# Side-chain preferences of a minibinder against a bacterial addiction module antitoxin

Target, an addiction module antitoxin (possibly one domain of it): MNGRYRVELAESARRDLKKVSPQVKEEILAAIEELADGPRPVGCRKVRGADAYRIRVGAYRVIYQVFDVRLVVMVVRVGHRREVYRGFG

Starting minibinder, 69 residues: VEALERFVQTLEIFHSALVIDFEEEIEETGGRMPPKDVREYRRAIAGFTRKLRYYRPLLARLKRELGLQ

The predicted pose of the binder on its target:
């Protein structure tokens, strides 16, 4: 099955996930796992700068890059919509 | 050059995602976002815009000087 991707979490995303409640974490991880079968689901939004996307999980956002040649999804950030973009000023 | 390119790419990604979030929230609220939320989005977007305005030309010059078109 050539369409299944390996989902990897960048260290930043791993740290982000430690900050959310267990229930929210479970919801986010489920959405992330679904990316393995289709990294561009309905409701995703393509961002500029790379082959990268943002999806929503409730009030939370997941930002990830897709590497189609390697069949990898790299999750870069996870966080509440008001906080996920901080760290760059 | 490689590290700077990744940094600029990250700035592009976050800037784009933030603009998209702002636009979606404007649409979802029917253009009636609380003014403090509008200011917060605009400040954040401006921050990324300033950084991109500085680093994009720097990256482009470095690529030219090293022949990395």
């Amino acid at each position: 099955m050539n369409g299944r991707y390996r989902v990897e979490l960048a260290e930043s995303a791993r740290r982000d996930l430690k900050k959310v409640s267990p229930q929210v974490k479970e919801e986010i991880l489920a959405a992330i796992e679904e990316l393995a079968d289709g990294p561009r689901p309905v409701g995703c939004r393509k961002v500029r700068g790379a082959d990268a996307y943002r999806i929503r999980v409730g009030a939370y956002r997941v930002i990830y890059q897709v590497f189609d040649v390697r069949l990898v999804v790299m999750v870069v950030r996870v966080g509440h919509r008001r906080e996920v973009y901080r760290g760059f000023g | 050059v490689e590290a700077l390119e990744r940094f600029v790419q990250t700035l592009e990604i976050f800037h784009s995602a933030l603009v998209i979030d702002f636009e979606e929230e404007i649409e979802e609220t029917g253009g009636r976002m609380p003014p403090k939320d509008v200011r917060e989005y605009r400040r954040a977007i401006a921050g990324f815009t300033r950084k991109l305005r500085y680093y994009r030309p720097l990256l482009a010059r470095l690529k030219r000087e090293l022949g990395l078109q």

The target site combines a hydrophobic surface (V47, I63, V76, Y85 and F88) with many arginines, including R54, R56 and R61 on strands and R45, R81, R82 and R86 in loops. Binder helix 1 supplies most of the contacts, while helix 2 reaches target R82 and F88.

All structures and binding outcomes here are computed, with no experimental measurement behind them. Each candidate adds mutations to the working design, the best binder so far, and is compared with it.

## The Y85–F88 loop and helix 2

The first candidate is L18H+K51E. Binder L18 rests against target Y85, and K51 hydrogen-bonds to the backbone of target F88. Predicted binding is far looser than for the starting design, and no reliable bound arrangement emerges. Lost hydrophobic packing, a lost hydrogen-bond donor or both could be responsible.

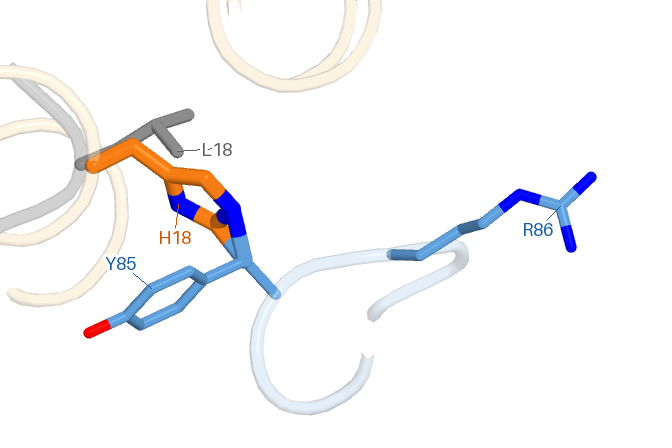
L18H near target Y85 and R86, with the old side chain in gray, the new one in orange and target residues in blue. These views use one predicted model apiece and draw its polar contacts as dashes; the description keeps to bonds found in a majority of the models.

K36A+T49E alters two helix 2 residues that make no persistent contact with the target. Computationally, this candidate binds comparably to the working design, which stays unchanged. Neither new residue engages the target, which probably explains the tolerance, although binder E12 loses its contact with target G49.

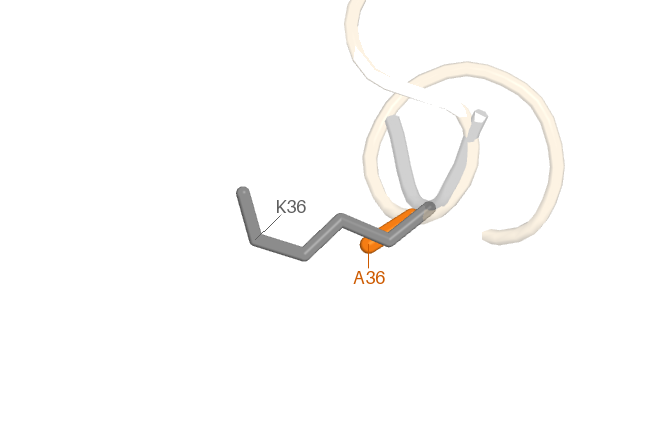
K36A, with no target residue near enough to be drawn.

## The arginine-rich surface

In E12Q+D21N, binder E12 originally touches target G49, while D21 forms salt bridges with target R54 and R61 and a hydrogen bond with Y85. This candidate is expected to bind less avidly, and its placement is uncertain. Asparagine cannot preserve those salt bridges, a plausible cause, though E12Q may contribute.

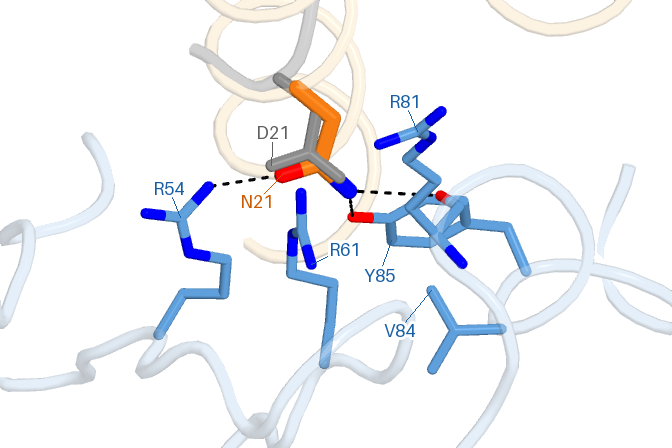
D21N among target R54, R61, R81 and Y85.

I20L+D37L replaces an isoleucine lying against target R45 and V47 and an aspartate paired with target R82. In the prediction, the change seems to hurt. Binder L20 keeps only the R45 contact, and L37 touches R82 without a salt bridge; either loss may matter.

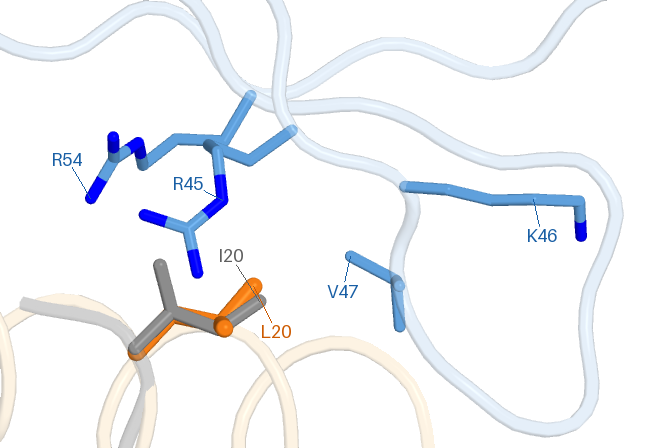
I20L beside target R45, K46, V47 and R54.

D37W+A44L changes the same partner of target R82, along with a helix 2 alanine that has no lasting contact. The candidate is predicted to be a better binder and becomes the working design. Binder W37 lies against R82 and L44 reaches target R86, although binder R43 also comes near that like charge. An aromatic ring suits arginine's flat, charged group, and leucine can cover its aliphatic stem, so either mutation could supply the gain.

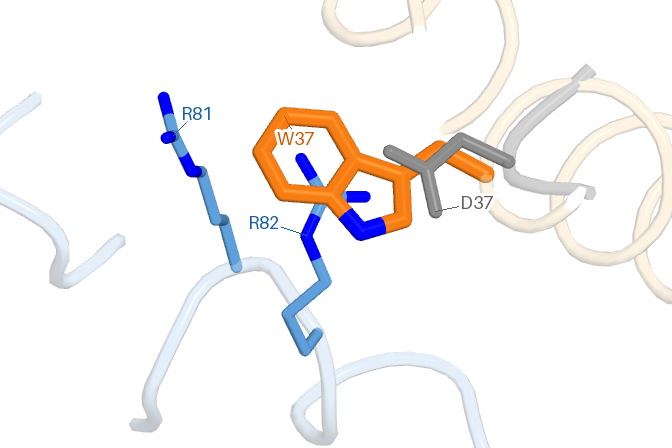
D37W beside target R81 and R82.

## The V47–A52 segment and neighboring strands

I13V+E25M alters an isoleucine nestled among target V47, A50, A52 and Q65 and a glutamate paired with target R82. According to the prediction, the binder becomes far worse at holding the target. Its V13 gains G49 but loses A50 and Q65, while M25 only grazes target R81. Reduced packing and the missing salt bridge may both contribute.

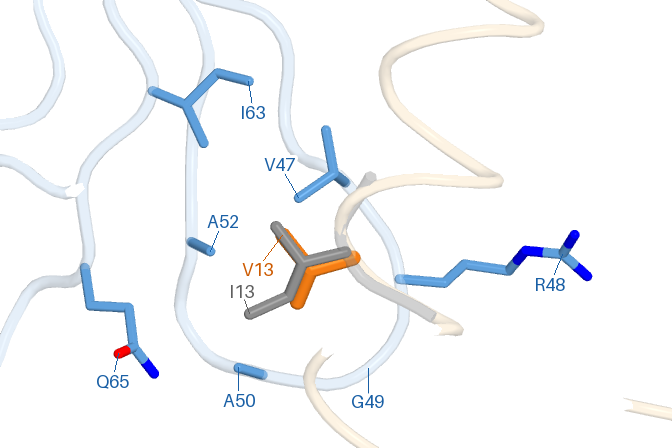
I13V among target V47, G49, A50, A52 and Q65.

In S16M+A17L, the original serine hydrogen-bonds to the backbone of target R48, and the alanine contacts target Y85. Modelled binding is looser than for the working design. Binder L17 reaches target V47, R54 and I63 as well as Y85, but M16 loses the R48 hydrogen bond, and binder Q9 loses its bond to target G49. The added bulk may unsettle the helix against this loop.

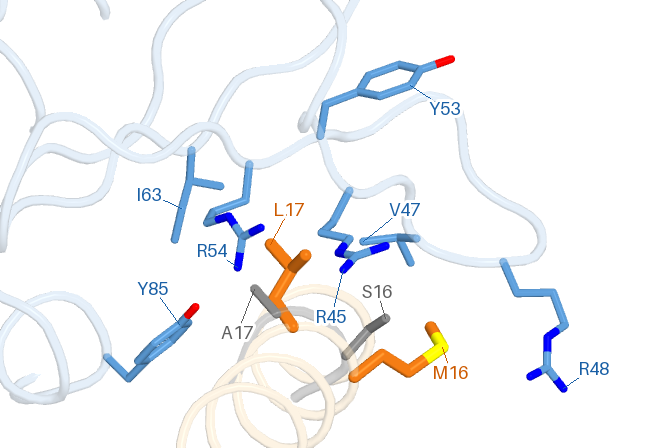
S16M+A17L near target V47, R48, R54, I63 and Y85.

E12Q+I20Q changes a glutamate that now just brushes target R48 and G49, and the isoleucine against target R45. Computed binding compares very unfavorably with the working design, and no dependable complex results. Position 20 may need a hydrophobic side chain, but its effect cannot be separated from that of E12Q.

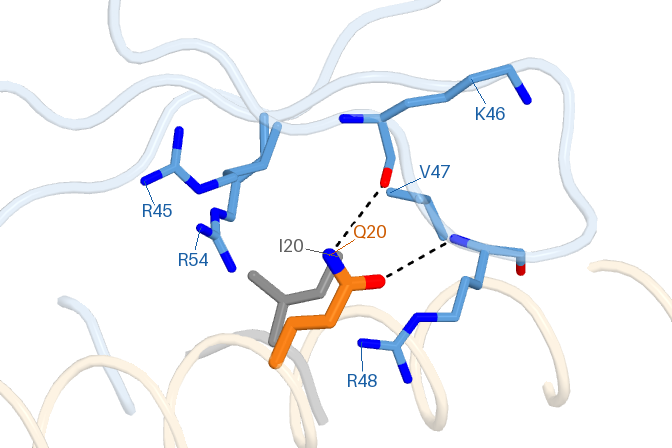
I20Q near target R45, V47, R48 and R54.

## Around Y85 and the flanking loops

F14Y+A17E replaces a phenylalanine packed against target I63, R77 and F88, and the alanine beside target Y85. The candidate is expected to bind far less avidly and cannot be placed with confidence. A hydroxyl and a carboxylate may be costly to bury on this largely hydrophobic surface.

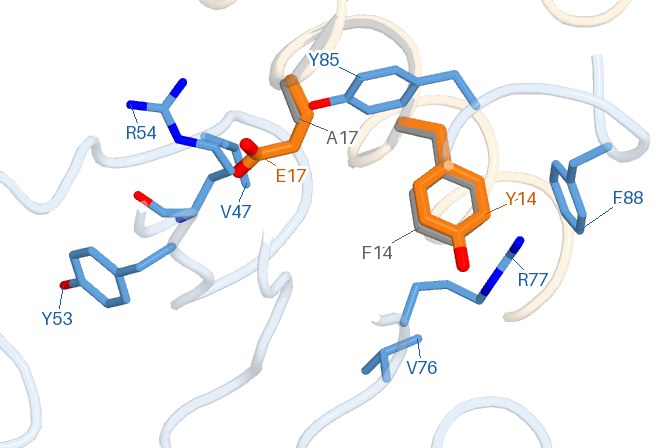
F14Y+A17E laid onto the earlier design's pose, near target V47, R54, V76, R77, Y85 and F88.

D21E+W37Y lengthens the acid that bridges target R54 and R61 and exchanges the ring against target R82. The change seems to do little to predicted binding and is not carried forward. Binder E21 keeps both salt bridges and adds one to target R81, and Y37 still meets R82, though binder A17 loses its hydrogen bond to target Y85. Conserving charge and aromatic character probably explains the tolerance.

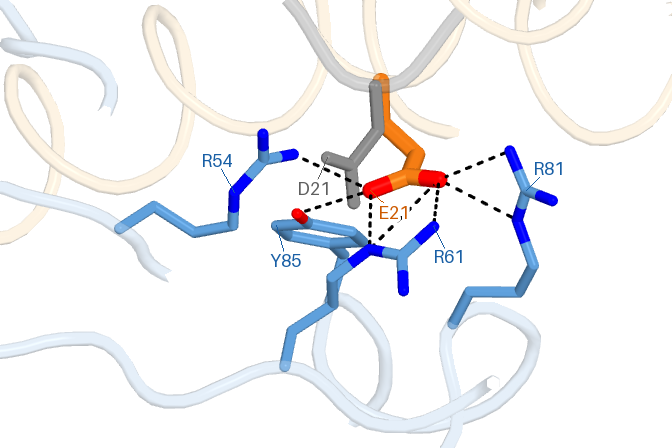
D21E among target R54, R61, R81 and Y85.

F7A+L18K alters the binder residues resting on target F88 and Y85, respectively. The candidate is predicted to be a far worse binder, with no well-defined bound position. Alanine removes an aromatic contact surface and lysine brings positive charge toward an arginine-rich loop, either of which could be damaging.

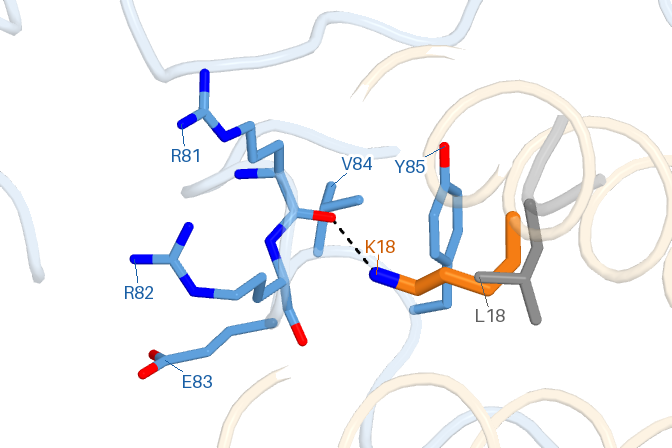
L18K near target R81, R82, V84 and Y85.

E12K alone reverses the charge of the residue skimming target R48 and G49. According to the prediction, it weakens the binder's hold. K12 makes no sustained contact, and binder Q9 loses target G49 and A50. Repulsion from R48 may loosen this end of the interface.

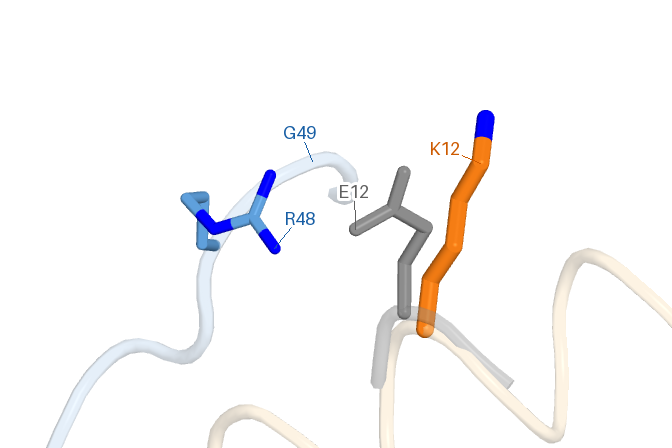
E12K beside target R48 and G49.

L18Y+E24Q changes the leucine on target Y85 and a glutamate that forms salt bridges with target R45, R54 and R56. Binding is predicted to be far looser, and the geometry of the complex is unresolved. Tyrosine may crowd the Y85 contact, while glutamine lacks the charge to complement the arginines.

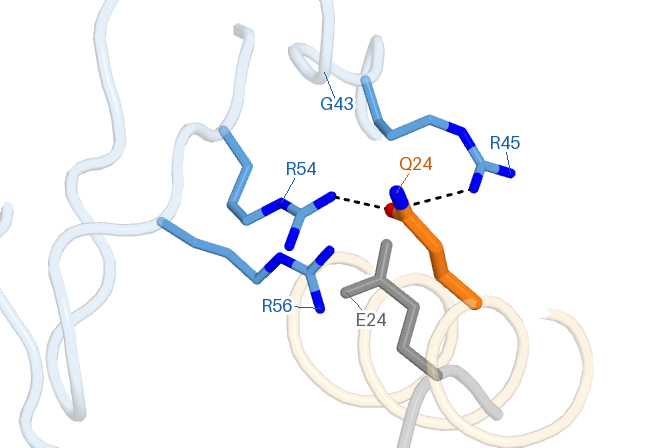
E24Q near target R45, R54 and R56.

F7V+A17Y shrinks a side chain touching target F88 and enlarges one touching target Y85. Computationally, the candidate binds much less favorably than the working design, without a trustworthy pose. Tyrosine may not fit where alanine sits, and valine may fall short of F88.

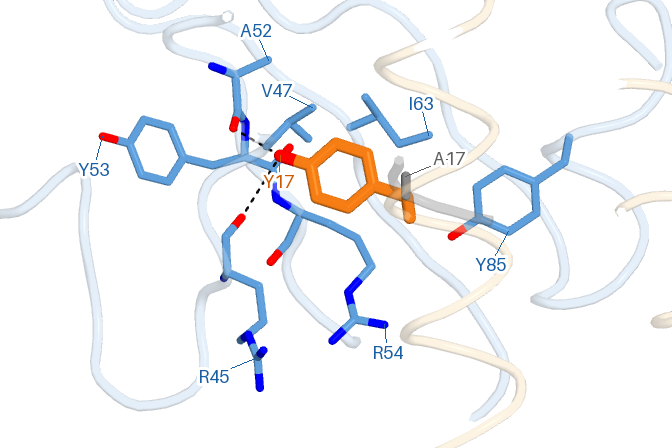
A17Y among target V47, R54, I63 and Y85.

## The R48–G49 loop, strand arginines and F88

E12T replaces the glutamate in glancing contact with target R48 and G49. This candidate is expected to bind more avidly and becomes the working design. Binder T12 now packs against both residues. A short, branched, neutral side chain appears to fit this loop better than the longer, charged glutamate or lysine.

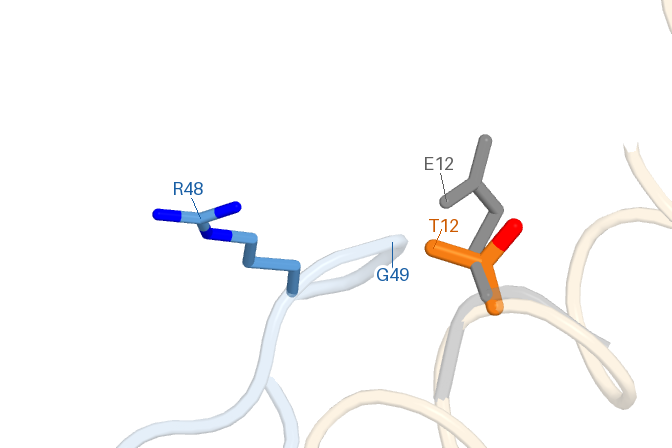
E12T beside target R48 and G49.

D21N+E24R alters the acids that together engage target R45, R54, R56 and R61. The change seems to hurt predicted binding severely, leaving no credible bound arrangement. Neutralizing one acid and reversing the other probably turns attraction into repulsion.

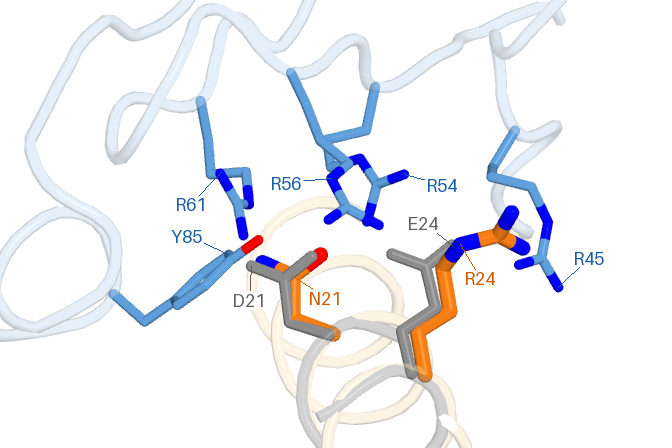
D21N+E24R laid onto the earlier design's pose, near target R45, R54, R56, R61 and Y85.

T10I+T49E replaces one threonine lying against target F88 and another without a stable contact. The candidate is predicted to be a better binder, and both mutations are kept. Binder I10 retains the F88 contact, E49 stays off the interface, and binder R6 gains a hydrogen bond to target Q65. More hydrophobic packing on F88 is a plausible explanation, though neither mutation is tested alone.

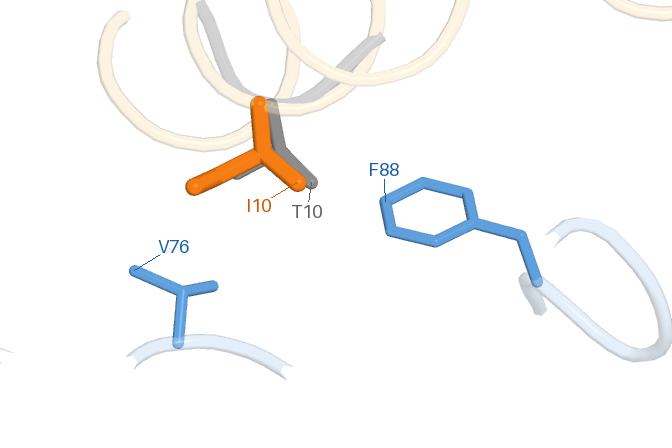
T10I beside target V76 and F88.

## The interface as a whole

The best design overall carries T10I+E12T+D37W+A44L+T49E. It is predicted to bind far better than the starting design, with a confidently modelled interface.

Final minibinder: VEALERFVQILTIFHSALVIDFEEEIEETGGRMPPKWVREYRRLIAGFERKLRYYRPLLARLKRELGLQ

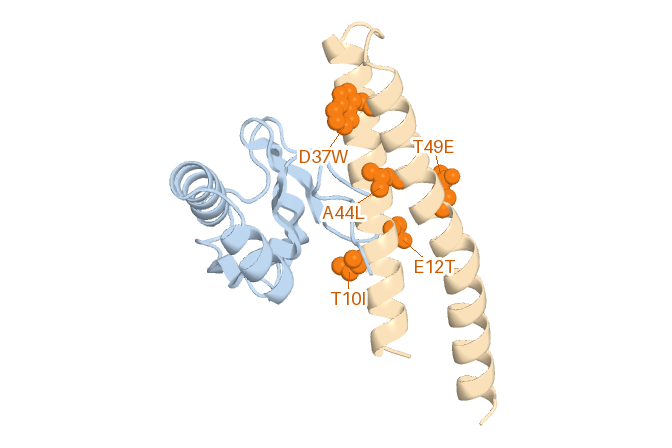
The final complex, with the target in pale blue, the binder in pale orange and side chains that differ from the start as orange spheres.

The predictions favor a hydrophobic face on binder helix 1, with F7, I10, L11 and F14 around target F88, I13 against target V47 and A52, L18 on target Y85 and I20 along target R45. Compact side chains suit the close approaches: alanine at position 17, and T12 and S16 beside the target's R48 loop. Acids at binder positions 21, 24, 25 and 28 complement the arginines, with either aspartate or glutamate apparently acceptable at 21. On helix 2, an aromatic residue at 37 suits target R82, and K51 donates a hydrogen bond to the backbone of target F88.

Because most mutations come in pairs, these preferences are largely inferred. Within that limit, the predictions argue against removing the acids at 21, 24 and 25, placing positive charge at 12, 18 or 24, shrinking residues 7 or 13, enlarging residue 17, and adding polar groups at 14, 18 or 20.